Q: What is the target, and where does the binder sit?

A: It is FliT, a bacterial flagellar chaperone. A 75-residue minibinder lays two helices against a mostly helical site with both hydrophobic and charged side chains. All structures and binding effects here are computed, not measured.

Q: The target sequence is: MNDLLSSLNNWQALYALSNSMLNLAHSGEWDELIEQEVKYVTLVETIARHPVSPGNIVHQEQARQLLTKVLANEAELRTLLQQRMDELRELIDQTGRQKSVSTTYGKLSGNILYPHDFN

The starting binder is: MSEEEKEKLKEKVKEYLRALEEAKLKAGLAYRELLAEYAKDPDWDPESFLEGFLAVKKQVDEFLEEVERRYREAQ

The predicted pose of the binder on its target:
């Protein structure tokens, strides 16, 4: 009982958090966005460990609808994050000293991150 | 420490903090790029989505731990 209610409530919380993070990006509050990312990832992990019961068709459909809304928010957030990354690259390029670091990160468009690129 | 030396140290700290912000936002962008690819699949299900997200989380966590470790070692 509590696990089923907690799982759907966690999906509702994830949607609310995704909206909050999207608002932070629109407001340019990048440090706060980075902190909320930690909470977002923790909540996704919680959902993965305590999924909605397969036998509860109504709650399963509600979770899918919430996930669809979350993914729409994530698509818009992706655009805003790319714009911020472009801004940071311009600032780093203007200093000249961080140019090679920015170029290396840009080559990771396949989402594979390597520590040696930090230099 | 002279005022000139203090000012140079402050500029190095600012450069590092900007690079750290970029690394953290790049990690967040990596999450969103993966999620965007999953969203294109009309037959995906919630478990496949969550499994893929957790796989990216493992890679991002390892990346950010290494970034922080290299910062401590450079001090």
């Amino acid at each position: 009982m509590n696990d089923l209610l907690s799982s759907l409530n966690n999906w509702q919380a994830l949607y609310a958090l995704s909206n909050s993070m999207l608002n932070l990006a629109h407001s340019g509050e990048w440090d706060e966005l980075i902190e909320q990312e930690v909470k977002y990832v923790t909540l996704v992990e919680t959902i993965a460990r305590h999924p909605v019961s397969p036998g509860n068709i109504v709650h399963q459909e509600q979770a899918r609808q919430l996930l669809t809304k979350v993914l729409a928010n994530e698509a818009e957030l992706r655009t805003l994050l790319q714009q911020r990354m472009d801004e940071l690259r311009e600032l780093i390029d203007q200093t000249g000293r961080q140019k090679s670091v920015s170029t290396t990160y840009g080559k990771l468009s396949g989402n594979i991150l390597y520590p040696h690129d930090f230099n | 420490m002279s005022e000139e030396e203090k000012e140079k140290l402050k500029e190095k700290v600012k450069e590092y903090l900007r690079a750290l912000e970029e690394a953290k936002l790049k990690a967040g962008l990596a999450y969103r790029e993966l999620l965007a690819e999953y969203a294109k699949d009309p037959d995906w299900d919630p478990e496949s989505f969550l499994e893929g997200f957790l796989a990216v989380k493992k890679q991002v966590d390892e990346f950010l731990e290494e970034v922080e470790r290299r910062y401590r070692e450079a001090q």

Each round edits the template, meaning the best design so far. What does E22Y do?

A: The modelled interface improves, and Tyr22 enters the template. In binder helix 1, Glu22 touched only target Met85. Tyrosine also reaches target Leu88, Arg89 and Tyr105 and hydrogen-bonds to Arg89, so its broad ring probably covers this patch better.

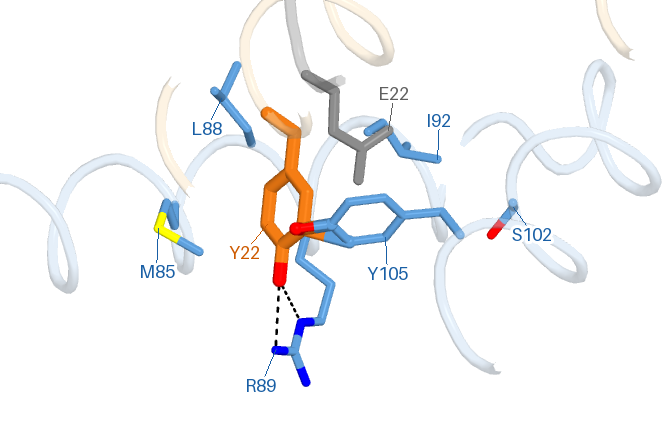
E22Y near target Met85, Leu88 and Arg89, with the old side chain gray, the new one orange and target residues blue. The close-ups each come from a single predicted structure, whose polar contacts are dashed; the text goes by what most predictions agree on, which may be fewer bonds.

Q: What about E15N, R18F and A30K, in helix 1?

A: Together they are expected to help, and all are kept. Phe18 adds target Ile92 to the Leu88 and Leu91 that arginine touched, plausibly suiting that hydrophobic stretch. Asn15 keeps target Thr95 but loses Arg97, and Lys30 has no stable partner. The binder also shifts, so no single edit earns the credit.

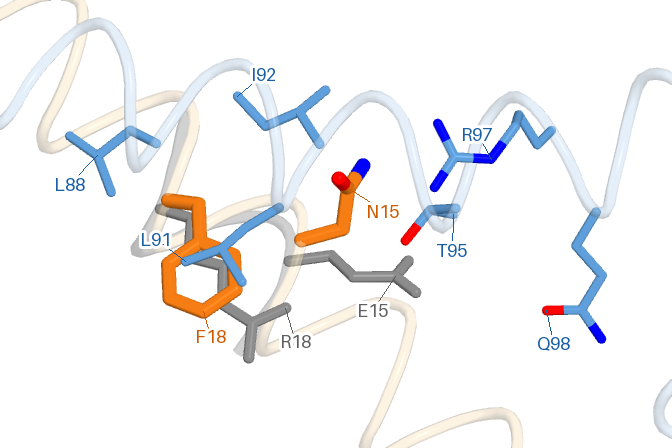
R18F and E15N near target Leu88, Leu91, Ile92 and Thr95.

Q: And E4D, L25D and K26F, in the same helix?

A: This variant is far less likely to bind, by the model, and cannot be placed reliably. Binder Glu4 had no lasting contact, but Leu25 lay against target Ile34, Arg84 and Met85, and binder Lys26 against that same methionine. Burying a charge at position 25 is a plausible cause.

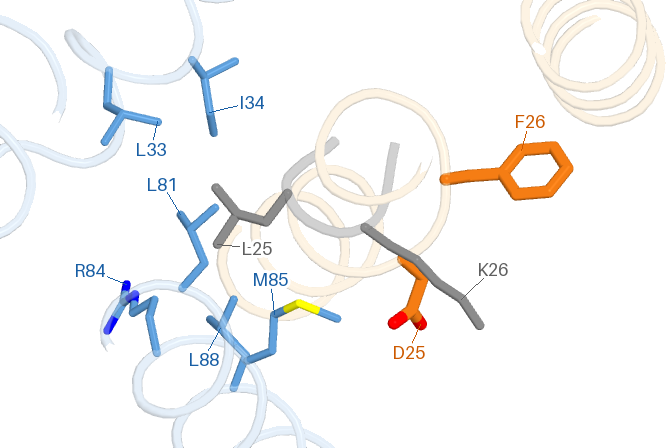
L25D and K26F laid onto the template's pose, near target Ile34, Arg84 and Met85.

Q: How does Y22L fare?

A: It is predicted to bind more weakly. Leucine still touches target Met85 and Arg89, but the binder moves, losing this position's contact with target Leu88 and its hydrogen bond. Hydrophobicity alone seems insufficient here.

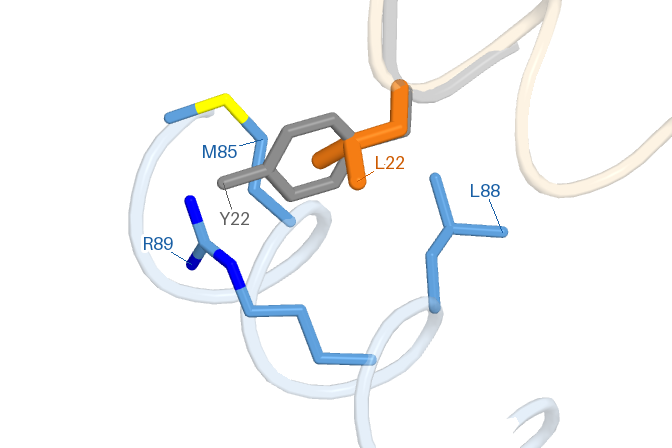
Y22L beside target Met85, Leu88 and Arg89.

Q: What comes of E4H, Y31F and F49V?

A: The modelled interface deteriorates sharply. In helix 1, His4 stays unengaged, while Phe31 adds target Tyr40 and Val44 to Val41. In helix 2, Val49 loses phenylalanine's contacts with target Val44 and Ala48, and the shifted binder's Leu35 leaves target Leu67 and Leu71. Those losses may outweigh the gain.

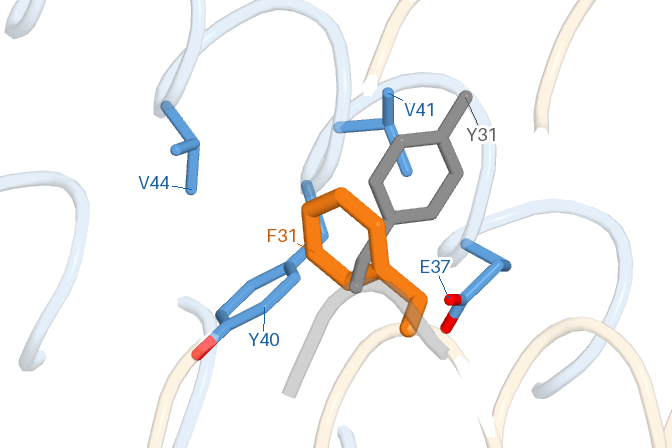
Y31F beside target Tyr40, Val41 and Val44.

Q: What about L29N, R32W and K57L?

A: They are expected to hurt badly, leaving no dependable binding arrangement. In helix 1, Arg32 formed salt bridges with target Glu37 and Glu74, and binder Leu29 met target Arg78, Leu81 and Met85. Lys57, in helix 2, touched target Val41. Removing charge pairing and hydrophobic packing together probably costs too much.

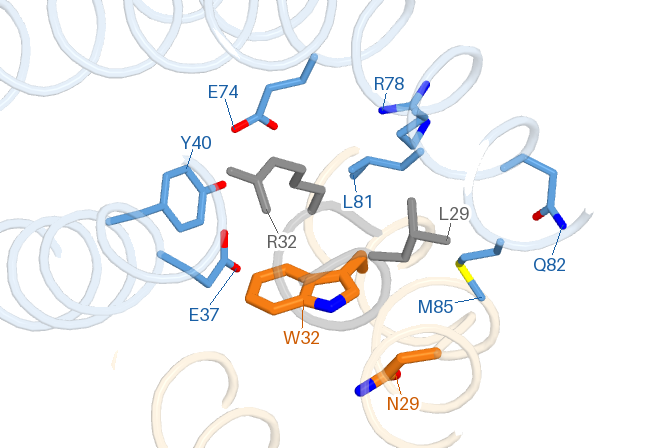
R32W and L29N laid onto the template's pose, near target Glu37, Glu74 and Leu81.

Q: And the reversal Y22E?

A: It is inferior by the score. In a shifted pose, glutamate touches target Met85 and Leu88 and forms a salt bridge with Arg89, which apparently cannot replace the aromatic ring.

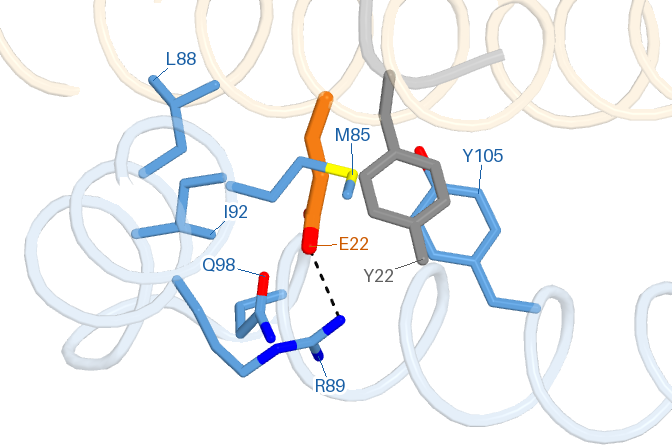
Y22E beside target Met85, Leu88 and Arg89.

Q: What do L29A, Y31H and L35V do?

A: Binding is predicted to be much weaker, with no trustworthy pose. All three shrink helix 1 side chains that touched the target: position 29 at Arg78, Leu81 and Met85, position 31 at Val41, and position 35 at Leu67 and Leu71. The smaller replacements may leave gaps.

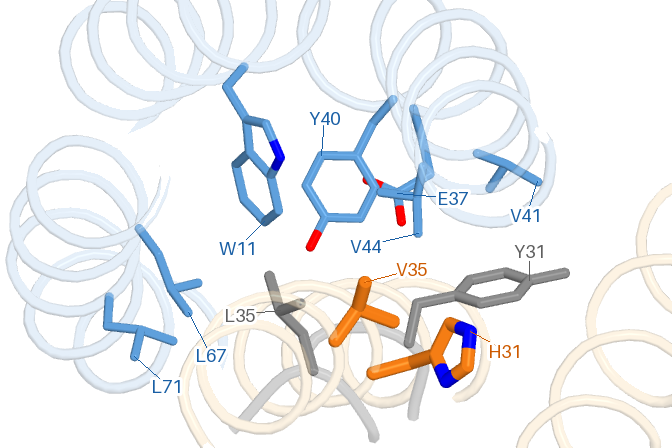
L35V and Y31H laid onto the template's pose, near target Val41, Leu67 and Leu71.

Q: How about E5L, K8Y and K26A, in helix 1?

A: The design is less likely to bind, by the model. Binder positions 5 and 8 have no regular partner before or after, and Ala26 retains lysine's contact with target Met85. The contacts do not explain the decline.

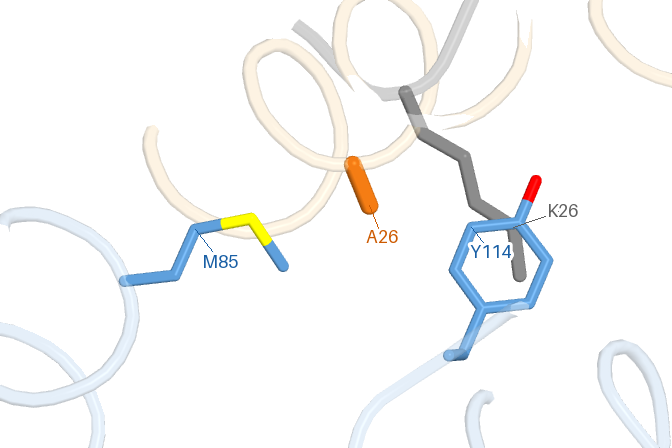
K26A near target Met85 and Tyr114.

Q: And E5K, Y22F and L54R?

A: This set is far inferior by the score. Lacking the hydroxyl, Phe22 loses target Arg89, though it keeps Met85 and Leu88 and gains Leu113. Binder Lys5 stays free, and Arg54 in helix 2 gives up leucine's faint contact with target Glu45 and Arg49. The hydroxyl may matter, but this round does not isolate it.

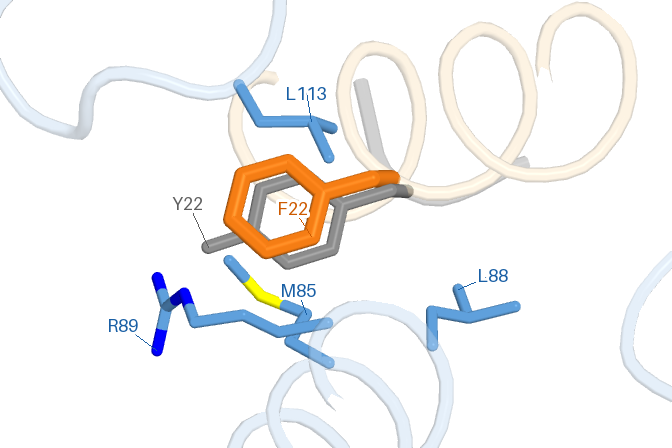
Y22F near target Met85, Leu88, Arg89 and Leu113.

Q: What happens with L50F and L54Y, in helix 2?

A: The modelled interface deteriorates. Phe50 meets target Ala48 and Arg49 as leucine did, while binder Tyr54 rests against target Glu45 and hydrogen-bonds to Arg49. The binder shifts, but these contacts offer no clear cause.

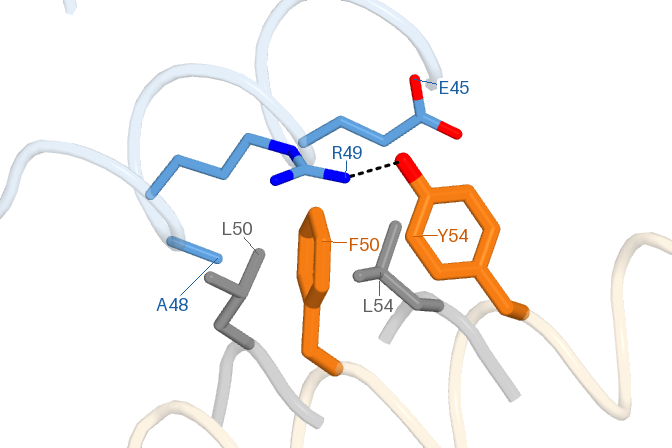
L50F and L54Y beside target Glu45, Ala48 and Arg49.

Q: What does E21F do, in helix 1?

A: Predicted binding is about the same, so the template stands. Glu21 paired with target Arg84 but sat near the like-charged Asp31. Phenylalanine lies against target Trp30, Asp31 and Ile34 in a shifted pose. New packing and relieved repulsion may offset the lost salt bridge.

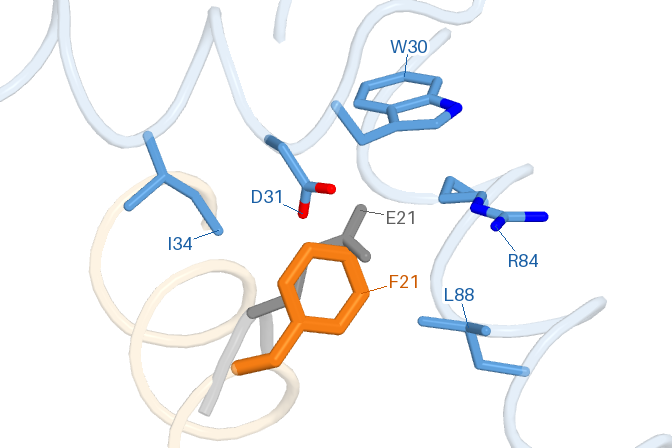
E21F near target Trp30, Asp31, Ile34 and Arg84.

Q: And D41S with F49L?

A: The pair is predicted to bind more tightly and joins the template. Position 41, in the binder's loop, has no persistent contact either way. Leu49 keeps target Ala48 but loses Val44, while binder Lys30, Tyr38 and Trp44 gain target Phe118, Trp11 and Arg64, respectively. Leucine may let its neighbours settle, though the serine could also contribute.

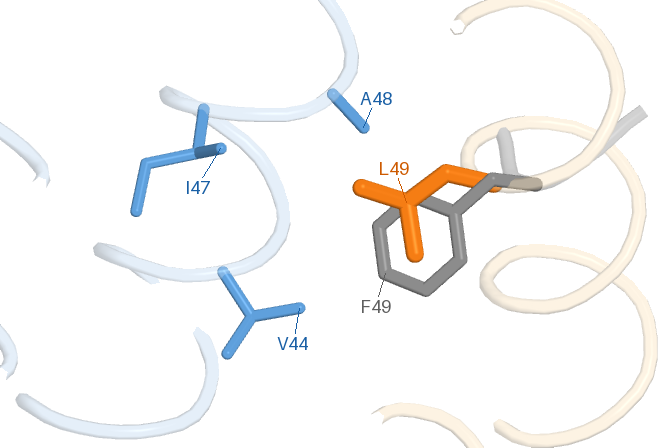
F49L beside target Val44, Ile47 and Ala48.

Q: What about E11V and L49D?

A: They are expected to hurt severely, and the binder's placement becomes uncertain. Glu11, in helix 1, only grazed target Thr95. The likelier culprit is binder Asp49, which brings a charge to the nonpolar surface at target Ala48.

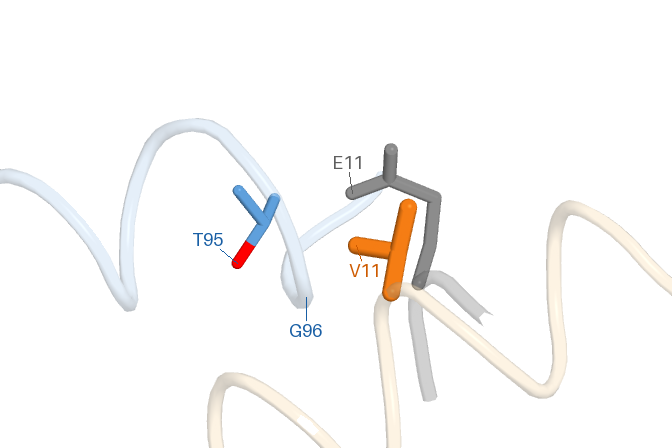
E11V laid onto the template's pose, near target Thr95 and Gly96.

Q: How do E21W, K30I and A36M fare, in helix 1?

A: The modelled interface deteriorates greatly. Trp21 gains target Trp30 and a hydrogen bond to Asp31 but loses the Arg84 salt bridge. Binder Ile30 trades target Phe118 for Ile112, and binder Met36 reaches target Ala75 and Arg78. The binder shifts and its Phe18, Leu25 and Leu29 lose contacts, suggesting that added bulk disturbs existing packing.

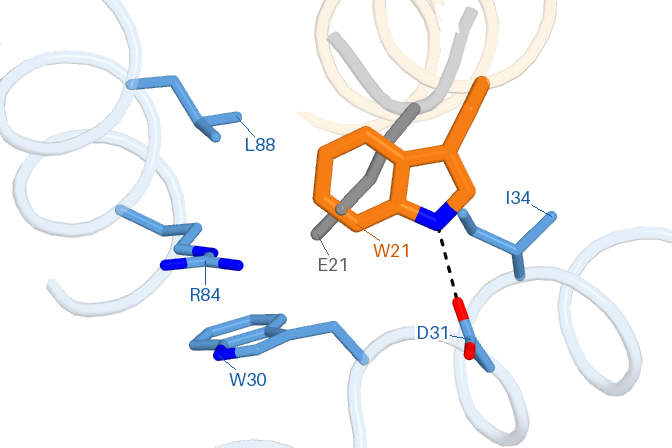
E21W near target Trp30, Asp31, Ile34 and Arg84.

Q: And N15E, K30A and Y31F?

A: The result is roughly level by the score, and none is kept. Position 15 still only brushes the target, Ala30 swaps target Phe118 for Leu113, and binder Phe31 adds target Tyr40. The pose moves, but these exchanges appear to balance.

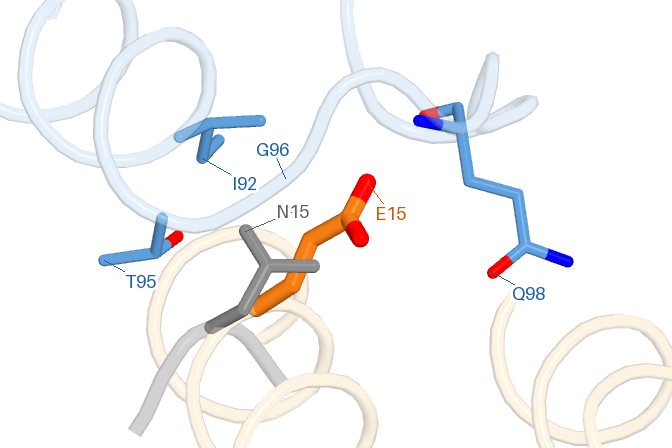
N15E near target Ile92, Thr95, Gly96 and Gln98.

Q: What comes of E21R, Y31F and E33Q?

A: The variant is much less likely to bind, by the model. Arg21 pairs with target Asp31 but approaches the positive Arg84. Farther along helix 1, Gln33 meets target Arg78 more fully, while binder Phe31 loses target Val41. Repulsion might drive the accompanying shift in pose.

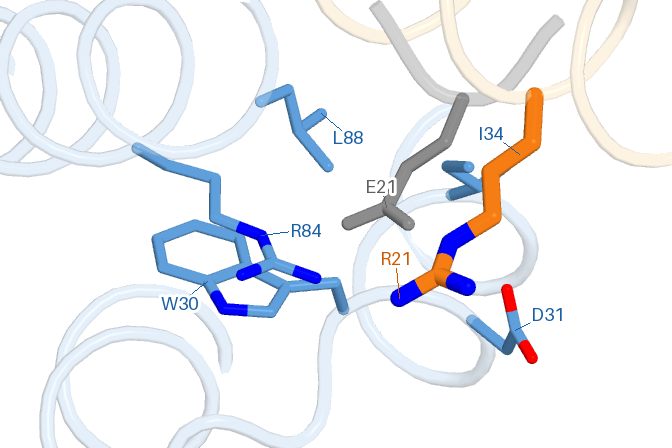
E21R near target Asp31, Ile34 and Arg84.

Q: What about A39G, L54E and V60A?

A: The design is superior by the score and becomes the template. Gly39, in helix 1, loosens contact with target Leu67. In helix 2, Ala60 sits against target Phe118, which valine only skimmed, while binder Glu54 nears the like-charged target Glu45. Binder Asn15 gains hydrogen bonds to target Thr95 and the Ile92 backbone, so the benefit may be indirect.

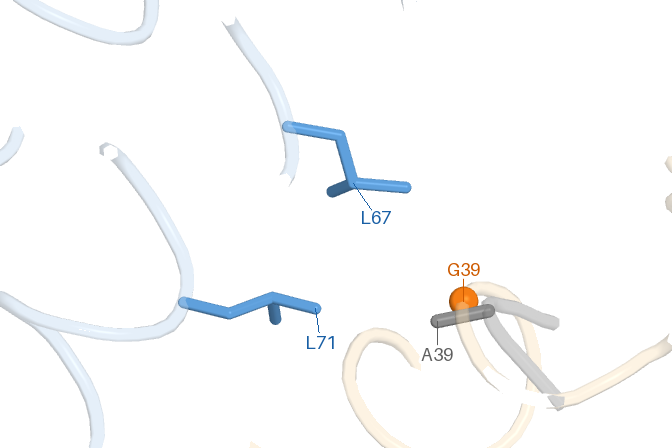
A39G near target Leu67 and Leu71.

Q: And A36W with L50H?

A: This pair is predicted to bind far more weakly. Trp36 leans on target Leu71, which binder Leu35 loses. Binder His50 trades leucine's packing against target Glu45, Ala48 and Arg49 for a hydrogen bond to that arginine, and binder Arg32 loses target Tyr40 and Arg78. Crowding and lost hydrophobic contact could both contribute.

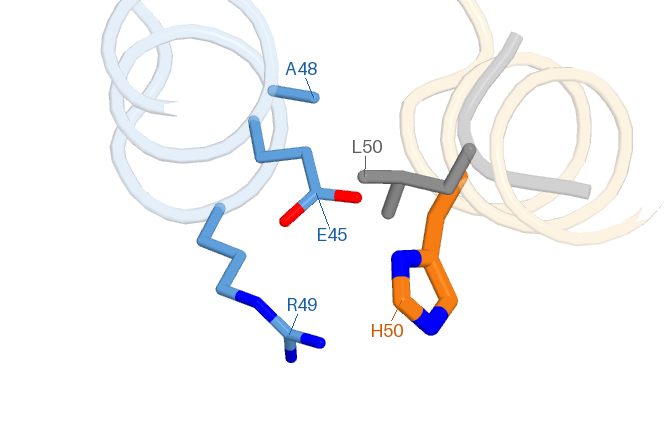
L50H beside target Glu45, Ala48 and Arg49.

Q: Which design is best overall?

A: The one carrying E15N, R18F, E22Y, A30K, A39G, D41S, F49L, L54E and V60A. It is predicted to bind far more tightly than the start, with a confidently modelled interface.

Its sequence is: MSEEEKEKLKEKVKNYLFALEYAKLKAGLKYRELLAEYGKSPDWDPESLLEGFEAVKKQADEFLEEVERRYREAQ

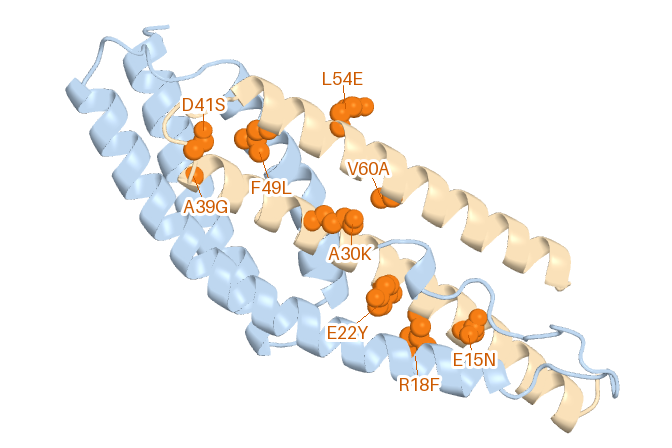
The final complex, with the target pale blue, the binder pale orange and side chains that differ from the start as orange spheres.

Q: What does this target want from a binder?

A: The predictions favor a hydrophobic stripe along helix 1, with Phe18, Tyr22, Leu25 and Leu29 covering the target helix around Met85, Leu88 and Ile92, and binder Leu35 meeting target Leu67 and Leu71. Tyrosine at 22 has the clearest support, beating leucine and glutamate as a single edit, although its hydrogen bond to target Arg89 is absent from the final model.

They also favor matched charges, with binder Arg32 between target Glu37 and Glu74. Binder Glu21 pairs with target Arg84, though phenylalanine serves about equally there. On helix 2, nonpolar Leu49, Leu50 and Phe53 cover the target surface around Val44 and Ala48.

The changes to avoid are aspartate at binder positions 25 or 49, smaller replacements for the interface leucines, loss of Arg32 and bulk at position 36. Each appears only alongside other edits, so these warnings are inferences.